# Fitting a minibinder to an archaeal ArsR-type protein

A strand edge offers backbone hydrogen bonds, but water competes for every one of them. Nonpolar side chains reward burial, but only if their partner has the right shape. This site poses both problems among charged neighbours. The target is an HTH ArsR-type domain-containing protein from a Thermoprotei archaeon, and the binder has 67 residues.

Target: MKIKIKRRIPIEEIWRIISDYEYKYGSLEKLKALASLDNTLKVKLEDWLHALRALREYEEEGEEIFAKEEEIDPAIVKRLLSKNMVQLLIEVEKGVDSISDLARKLGRSTPNVYKDLQFLHQHGLISFLKRGRYIIPYLLIEEIYIEF

Starting binder: MEKKGKYIRARIPFKPDPEYDGELHVNIELSDDPNFEGPDSLVIAFNGDVFDELKEIVEKIKKKYAQ

Co-folded model of the target and the binder:
């Protein structure tokens, strides 16, 4: 069983990726030189180049969201597609005003909802934005493909 | 007898229907093409444990089409 996920890469994540690479390697040309000697660094070079292209697309097309497909552990997807998690994901996509608002709409305790949100965030499936004093979750998931 | 069903996948878009609450809509795609170009598609709504329910449905489909 092979499972793939298509998820959005928010522009803040793209900026962070670029900033982290610049901090670590100094410049793209410096990383290119190092990568000619080390195949592990070629993967990082490709990641940095991919992030730069994604940023250019956002700037040219007025912040269109960049998405990518990647393979995902079936155990993560099984938990993601459990009843309580599916209900959480649906409410997040419909829109909530805060984590407590989400918990209220689900009829669940805020600490338990927060644990589920941390699991999703750890795996890159949601992100958070701050609106005033409130923290608002939003989905990064576009599609899941399960091949049988 | 239709031959589409050699390859089976579920495509799950996370796009809630504003007229229906608590349901996840799953596209079960059947194709003779491993790249799923031009598949037959069946839409099923789920409001429970999607992963386990989906596996049961796919096994029934396999038995019906694969002989």
């Amino acid at each position: 069983m092979k499972i793939k996920i298509k998820r959005r890469i928010p522009i803040e994540e793209i900026w962070r990726i670029i900033s982290d690479y610049e901090y670590k390697y100094g410049s793209l040309e410096k990383l290119k030189a190092l990568a000619s000697l080390d195949n592990t660094l070629k993967v990082k070079l490709e990641d940095w180049l991919h992030a730069l292209r994604a940023l250019r697309e956002y700037e040219e097309e007025g912040e269109e969201i960049f998405a990518k497909e990647e393979e995902i552990d079936p155990a993560i997807v099984k938990r993601l597609l459990s009843k309580n998690m599916v209900q959480l994901l649906i409410e997040v996509e419909k829109g909530v005003d805060s984590i407590s608002d989400l918990a209220r709409k689900l009829g669940r305790s805020t600490p338990n909802v927060y644990k589920d949100l941390q699991f999703l965030h750890q795996h890159g499936l949601i992100s958070f934005l701050k609106r005033g004093r409130y923290i608002i979750p939003y989905l990064l998931i576009e599609e899941i493909y399960i091949e049988f | 007898m239709e031959k589409k069903g050699k390859y089976i996948r579920a495509r799950i878009p996370f796009k809630p229907d504003p007229e229906y609450d608590g349901e996840l809509h799953v596209n079960i795609e059947l194709s003779d093409d491993p790249n799923f170009e031009g598949p037959d598609s069946l839409v099923i709504a789920f409001n429970g444990d999607v992963f386990d329910e989906l596996k049961e449905i796919v096994e029934k489909i396999k038995k019906k089409y694969a002989q």

Every structure and binding effect here is a computational prediction, not a measurement.

The binder's first strand pairs with the target's last, while its helix and loops reach the surrounding surface. Each mutant is built from the running best, initially the starting binder, and compared with it. All swaps are in the binder.

## The helix and the paired strand

Lys62, in the binder's helix, rests against the target's Phe148. Does K62Q tend to improve or spoil predicted binding?

It seems to do neither, and is not kept. Gln62 only grazes the ring, so the lysine's contact probably contributes little.

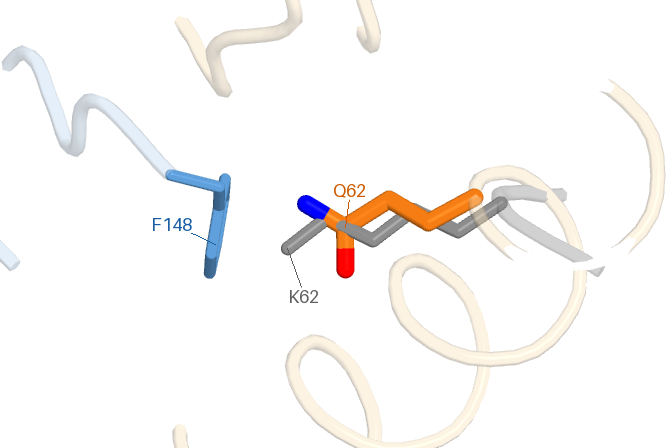
K62Q beside the target's Phe148, with the old side chain gray, the new one orange and target residues blue. In every panel, a dashed line is a polar contact in that particular model; a bond that most other predictions lack is treated as absent in the text.

Loop residue Pro16 lies against the target's Glu93, and helical Val58 against its Phe148. Does P16G/V58D cost anything in predicted binding?

Yes, a great deal, and the mutant has no reliable pose. Glycine may loosen the loop, and aspartate would put a charge against an aromatic face. Either could be responsible.

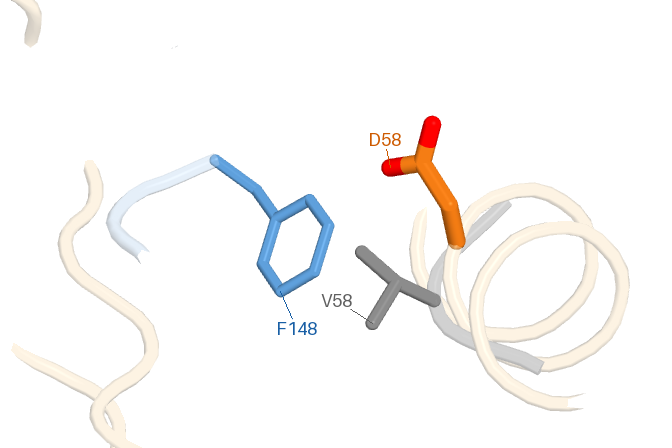
V58D near the target's Phe148, with the mutant laid onto the earlier pose.

Pro13, on the first strand, contacts the target's Glu143. Loop residue Asn47 brushes the target's Lys83, and helical Lys55 meets its Met1. Is modelled binding worse or better with P13F/N47P/K55E?

Worse. Phe13 and Pro47 keep their predecessors' contacts, but Glu55 only skims the target's Met1 and Phe148. The binder's Val50 also stops packing against the target's Leu81. The helix may sit less snugly, though no single swap can be blamed.

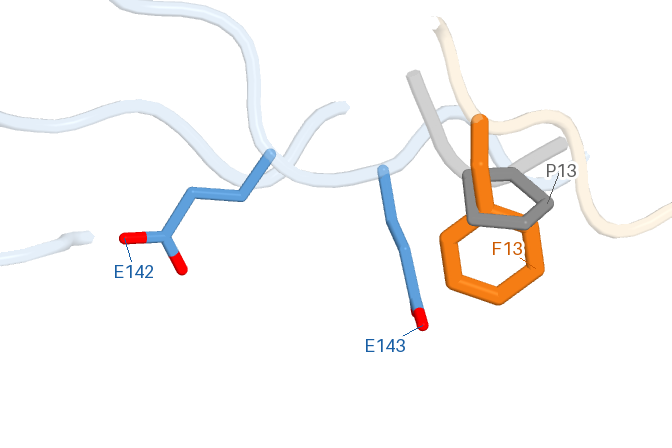
P13F beside the target's Glu142 and Glu143.

Arg11, also on that strand, lies against the target's Tyr145 and forms a salt bridge with its Glu143, which Pro13 touches too. Would R11K/P13K be expected to bind less well than the running best?

No, about as well, and it is set aside. Both lysines contact the target's Glu143, and Lys11 still meets its Tyr145. The salt bridge is gone, so it appears dispensable, unless the added positive charge compensates.

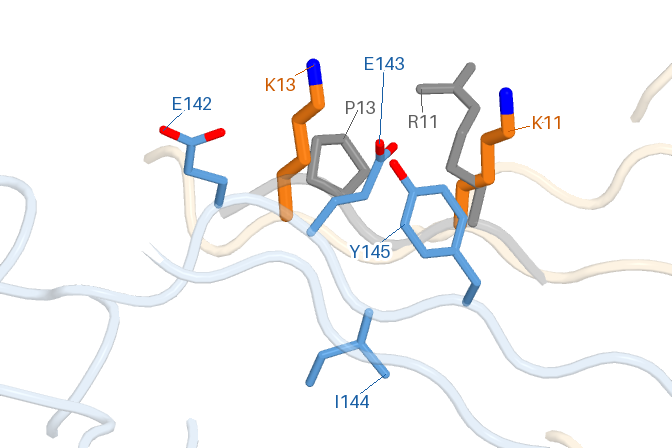
R11K/P13K along the target's Glu142, Glu143, Ile144 and Tyr145.

Leu24, on the second strand, covers the target's Val86. In the helix, Asp52 grazes the target's Lys78 and Lys55 meets its Met1. Does L24N/D52E/K55L leave predicted affinity intact?

No, it drops sharply, and no dependable pose emerges. Replacing a nonpolar partner of the target's Val86 with an amide is a plausible cause, but the helix swaps cannot be excluded.

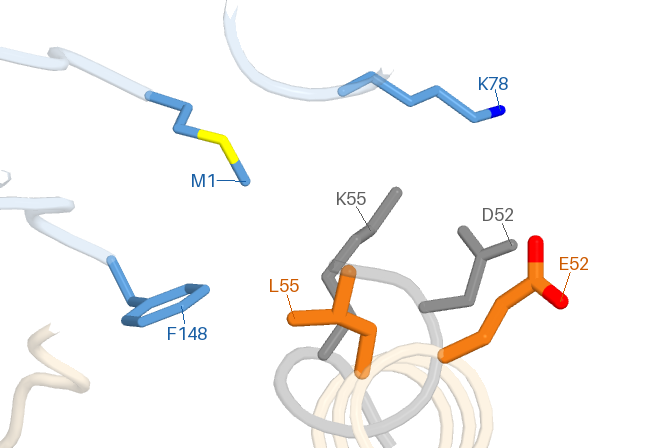
K55L and D52E near the target's Met1, Lys78 and Phe148, with the mutant laid onto the earlier pose.

Consider Pro13 alone, against the target's Glu143. Does P13I tend to help or harm modelled binding?

It harms it greatly. Ile13 keeps the contact, but the binder's Phe14 loses its backbone hydrogen bond to the target's Glu142, and Phe51 withdraws from the target's Ile3 and Val77. That bond also vanishes in the tolerated lysine mutant, so it is not a sufficient explanation. Branching close to the backbone may suit this strand end poorly.

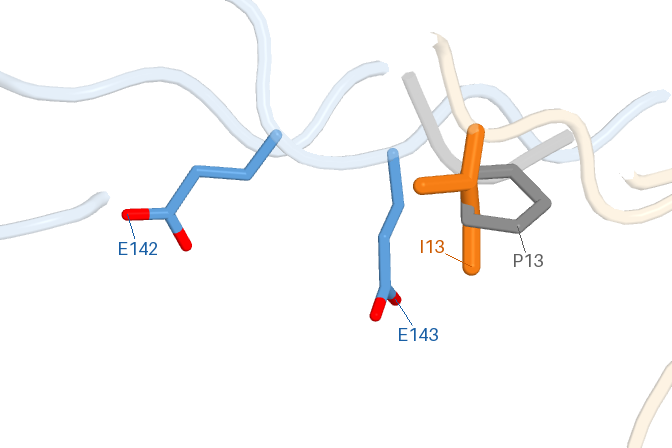
P13I beside the target's Glu142 and Glu143.

## The strand pair and the nonpolar patches

Loop residue Phe14 nestles among the target's Leu89, Leu139, Ile141 and Ile144, while Asn47 brushes its Lys83. Does F14L/N47E carry a predicted cost?

No, binding holds in the model, and the running best stands. Leu14 contacts the target's Ile141 and Glu142 and keeps the backbone bond to the latter. Glu47 lightly touches the target's Lys83 and Val86. A smaller nonpolar group seems adequate at position 14, at least in this pairing.

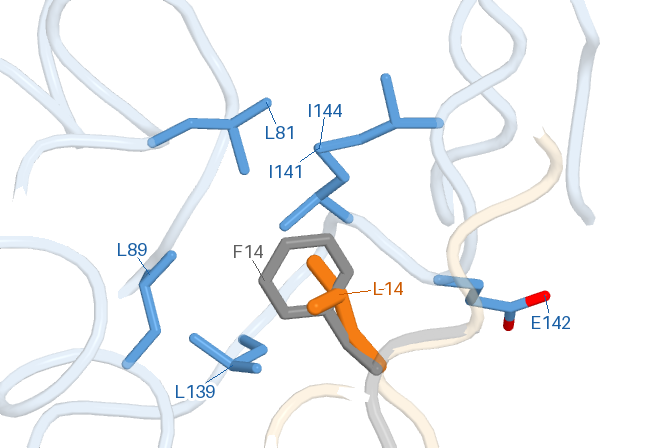
F14L among the target's Leu81, Leu89, Leu139, Ile141, Glu142 and Ile144.

On the first strand, Arg9 lies across the target's Tyr145 and Glu147, while helical Asp52 grazes its Lys78. Is computed binding better or worse with R9Q/D52N?

Worse. Gln9 hydrogen-bonds to the target's Tyr145 but leaves its Glu147, and Asn52 remains marginal. The binder's Asp49 loses its bond to the backbone of the target's Lys83. Each swap removes a charge near an opposite one, which may outweigh the new bond.

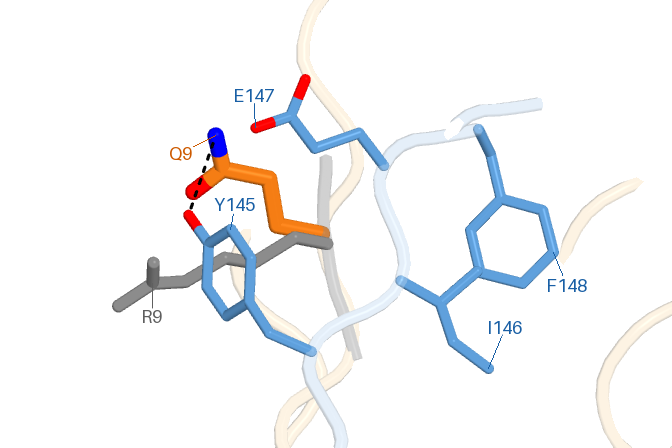
R9Q beside the target's Tyr145, Ile146, Glu147 and Phe148.

Loop residue Gly48 skims the target's Leu81, Ser82 and Lys83. Val50, early in the helix, meets the target's Leu81 through both packing and a backbone hydrogen bond. Would G48W/V50W bind less well than the running best in the model?

Yes, far less well. Trp48 reaches the target's Leu81 and Val86, but Trp50 finds no lasting contact, and Asp49 loses its hydrogen bond. The bulky rings probably prevent a close backbone approach.

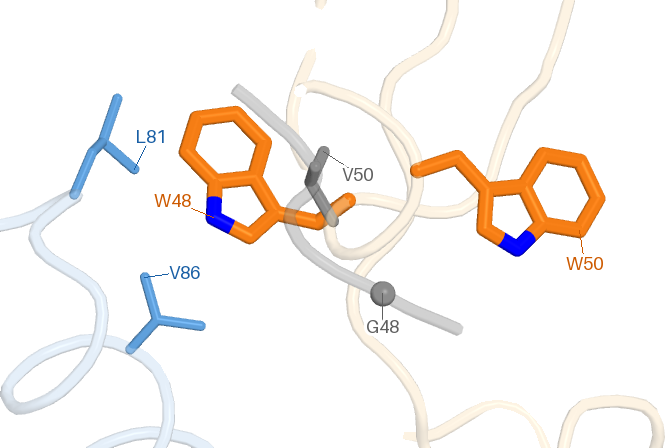
G48W/V50W near the target's Leu81 and Val86, with the old binder laid onto the new pose.

Ile12 touches the target's Leu81 and pairs its backbone with the target's Ile144. Helical Phe51 fills a patch formed by the target's Met1, Ile3, Val77, Lys78, Leu81 and Ile146. Does expected affinity survive I12T/F51I intact?

No, it falls steeply. Thr12 keeps the strand pairing and packs against the target's Ile144, but leaves its Leu81. Ile51 merely skims the patch, and the hydrogen bonds from Asp49 and Val50 disappear. Poorer nonpolar filling may unseat the helix, though the swaps are not separated.

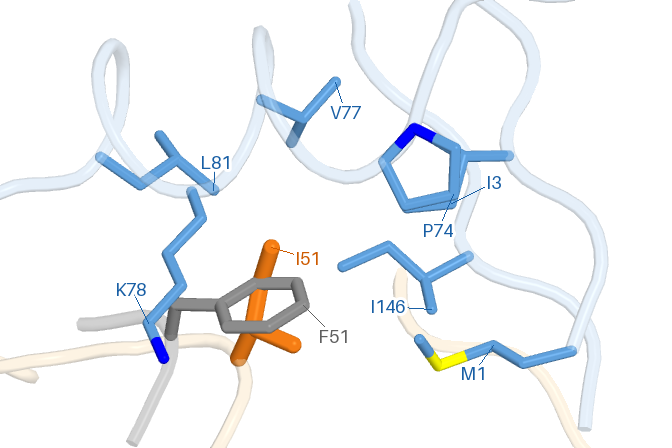
F51I among the target's Met1, Ile3, Pro74, Val77, Lys78, Leu81 and Ile146.

## The loop facing the target's Ile90, and sites beyond it

Loop residue Glu23 makes only glancing contact with the target's Ile90. Does E23Y tend to improve or spoil predicted binding?

It improves it, and this mutant becomes the running best. Tyr23 is just as marginal, so direct contact does not explain the gain. Elsewhere, Phe14 reaches the target's Leu81 but loses its backbone bond to the target's Glu142. Removing a negative charge near an acidic surface, or steadying the loop, may help.

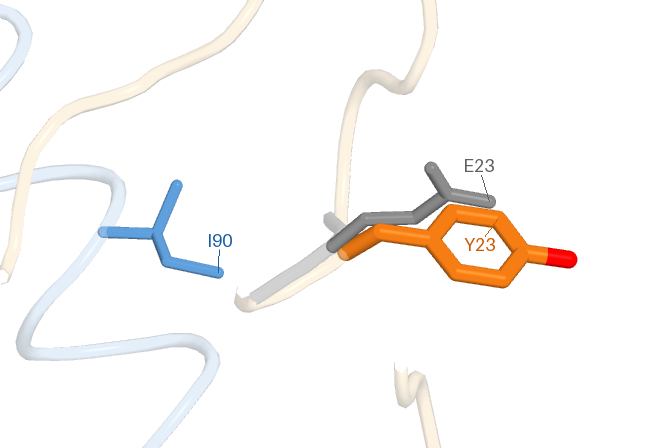
E23Y near the target's Ile90.

Tyr23 brushes the target's Ile90, and Phe46, on the third strand, has no persistent target contact. Does Y23L/F46L cost any modelled binding?

No, it holds level, and neither swap is adopted here. The leucines engage the target no more than their predecessors, although the binder's Asp52 gains a salt bridge to the target's Lys78. Position 23 apparently does not require a ring.

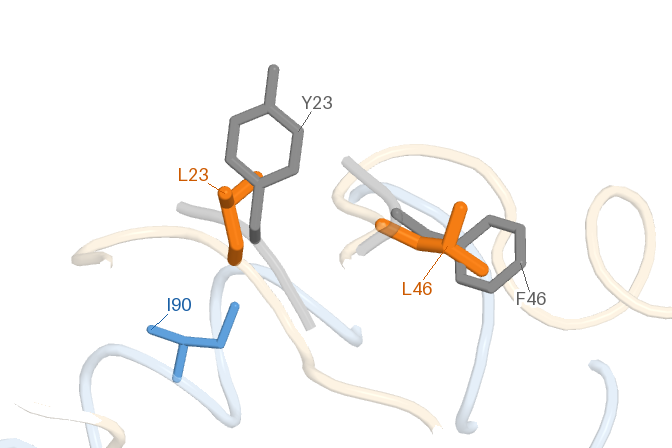
Y23L/F46L, shown with the target's Ile90.

Loop residues Tyr20 and Gly38 make no sustained target contact. Phe51 now touches the target's Met1, Val77, Lys78, Leu81 and Ile146. Is predicted binding worse or better with Y20R/G38D/F51L?

Better, and all three swaps enter the running best. Arg20 lies along the target's Ile90, Glu93 and Lys94, forming a salt bridge with that glutamate. Asp38 stays off the interface, while Leu51 retains the target's Met1, Lys78 and Ile146. Arginine's long stem and charged tip plausibly suit this mixed surface, but its contribution is not isolated.

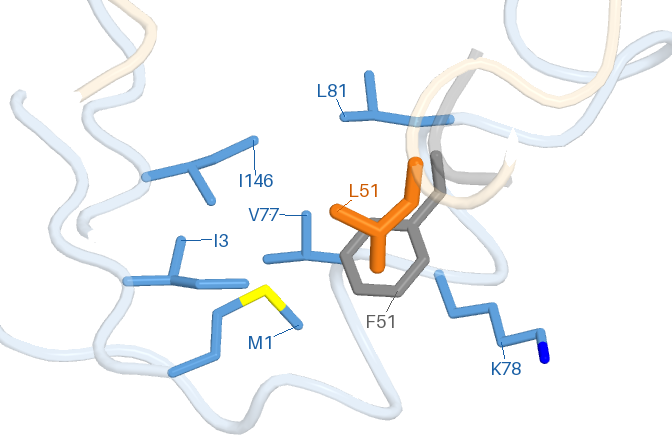
F51L among the target's Met1, Ile3, Val77, Lys78, Leu81 and Ile146.

Ala10, within the first strand, shares backbone hydrogen bonding with the target's Ile146, and Asp52 grazes its Lys78. Would A10S/D52S be expected to bind less well than the running best?

Yes, by a wide margin. Ser10 loses the pairing and only brushes the target's Ile146 and Phe148, while Ser52 drifts out of contact. Further along, Phe14 loses its backbone bond to the target's Glu142. A hydroxyl in nonpolar surroundings may disturb the strand, though the lost charge at position 52 could also matter.

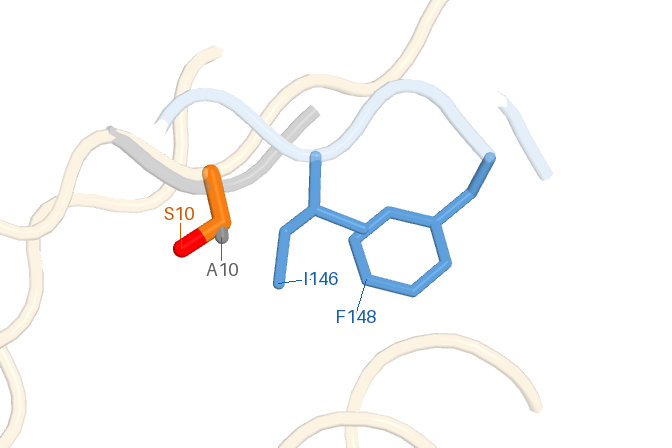
A10S beside the target's Ile146 and Phe148.

Tyr23 still lies at the fringe of the target's Ile90. Does Y23V leave computed affinity intact?

No, it plunges. Val23 turns up against the target's Glu147, suggesting a different pose, and the binder's Phe14 and Asp17 lose their hold on the target's Glu93. Unlike glutamate, tyrosine and leucine, valine branches next to the backbone, which may distort this loop.

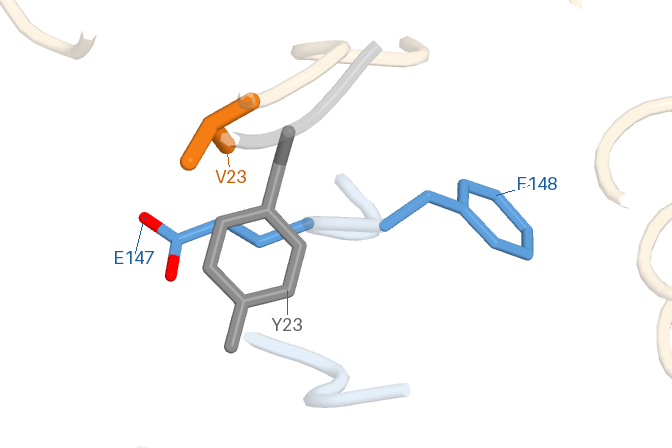
Y23V near the target's Glu147 and Phe148, with the old binder laid onto the new pose.

Loop residue Gly22 hydrogen-bonds through its backbone to the target's Gln87, while Phe46 has no stable target contact. Does G22H/F46L tend to raise or lower predicted affinity?

It raises it, and both swaps are kept. His22 rests on the target's Ile90 and hydrogen-bonds to its Glu91, while Leu46 stays off the interface. A polar ring can serve both neighbours. Histidine is the likelier contributor, since F46L brought no gain alongside Y23L, but it is never tested alone.

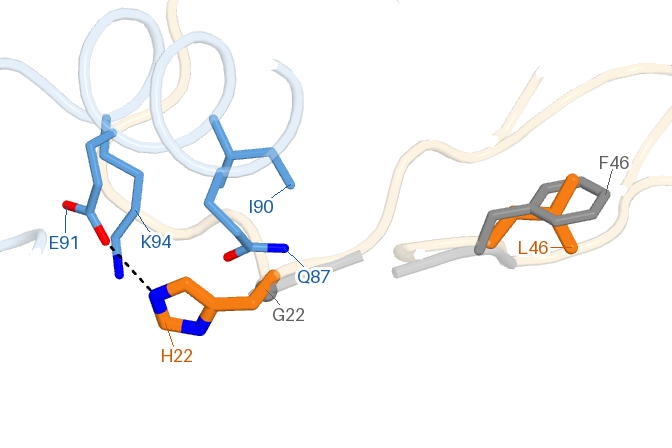
G22H/F46L, shown with the target's Gln87, Ile90, Glu91 and Lys94.

## What this target wants

The overall best carries Y20R/G22H/E23Y/G38D/F46L/F51L. It is predicted to bind far better than the start, with a confidently modelled interface.

Final binder: MEKKGKYIRARIPFKPDPERDHYLHVNIELSDDPNFEDPDSLVIALNGDVLDELKEIVEKIKKKYAQ

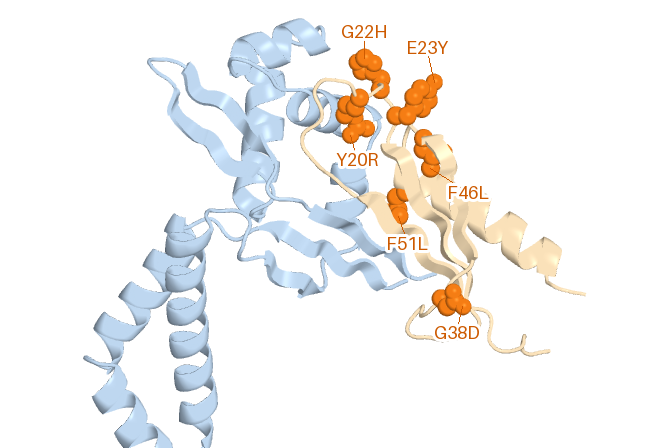
The final complex, with the target pale blue, the binder pale orange and side chains that differ from the start as orange spheres.

The predictions favor unbroken backbone pairing of the binder's Ile8, Ala10 and Ile12 with the target's Phe148, Ile146 and Ile144. On that strand, they favor a small nonpolar residue at position 10 and positive charges at 9 and 11, facing the target's glutamates.

They also favor nonpolar side chains at the flanking patches: phenylalanine or leucine at binder positions 14 and 51, Leu24 over the target's Val86, and Val58 against its Phe148. A compact Gly48, Asp49 and Val50 segment bonds to the target's backbone, with Asp52 near its Lys78. Around the target's Ile90, Glu91 and Glu93, the preferred loop combines packing with polar bonding through Arg20 and His22, and carries tyrosine or leucine at 23.

The clearest things to avoid, in these predictions, are isoleucine at binder position 13 and valine at 23. Combined swaps also argue, less directly, against bulk at 48 and 50, isoleucine at 51, and polar replacements at 10, 12, 24 and 58.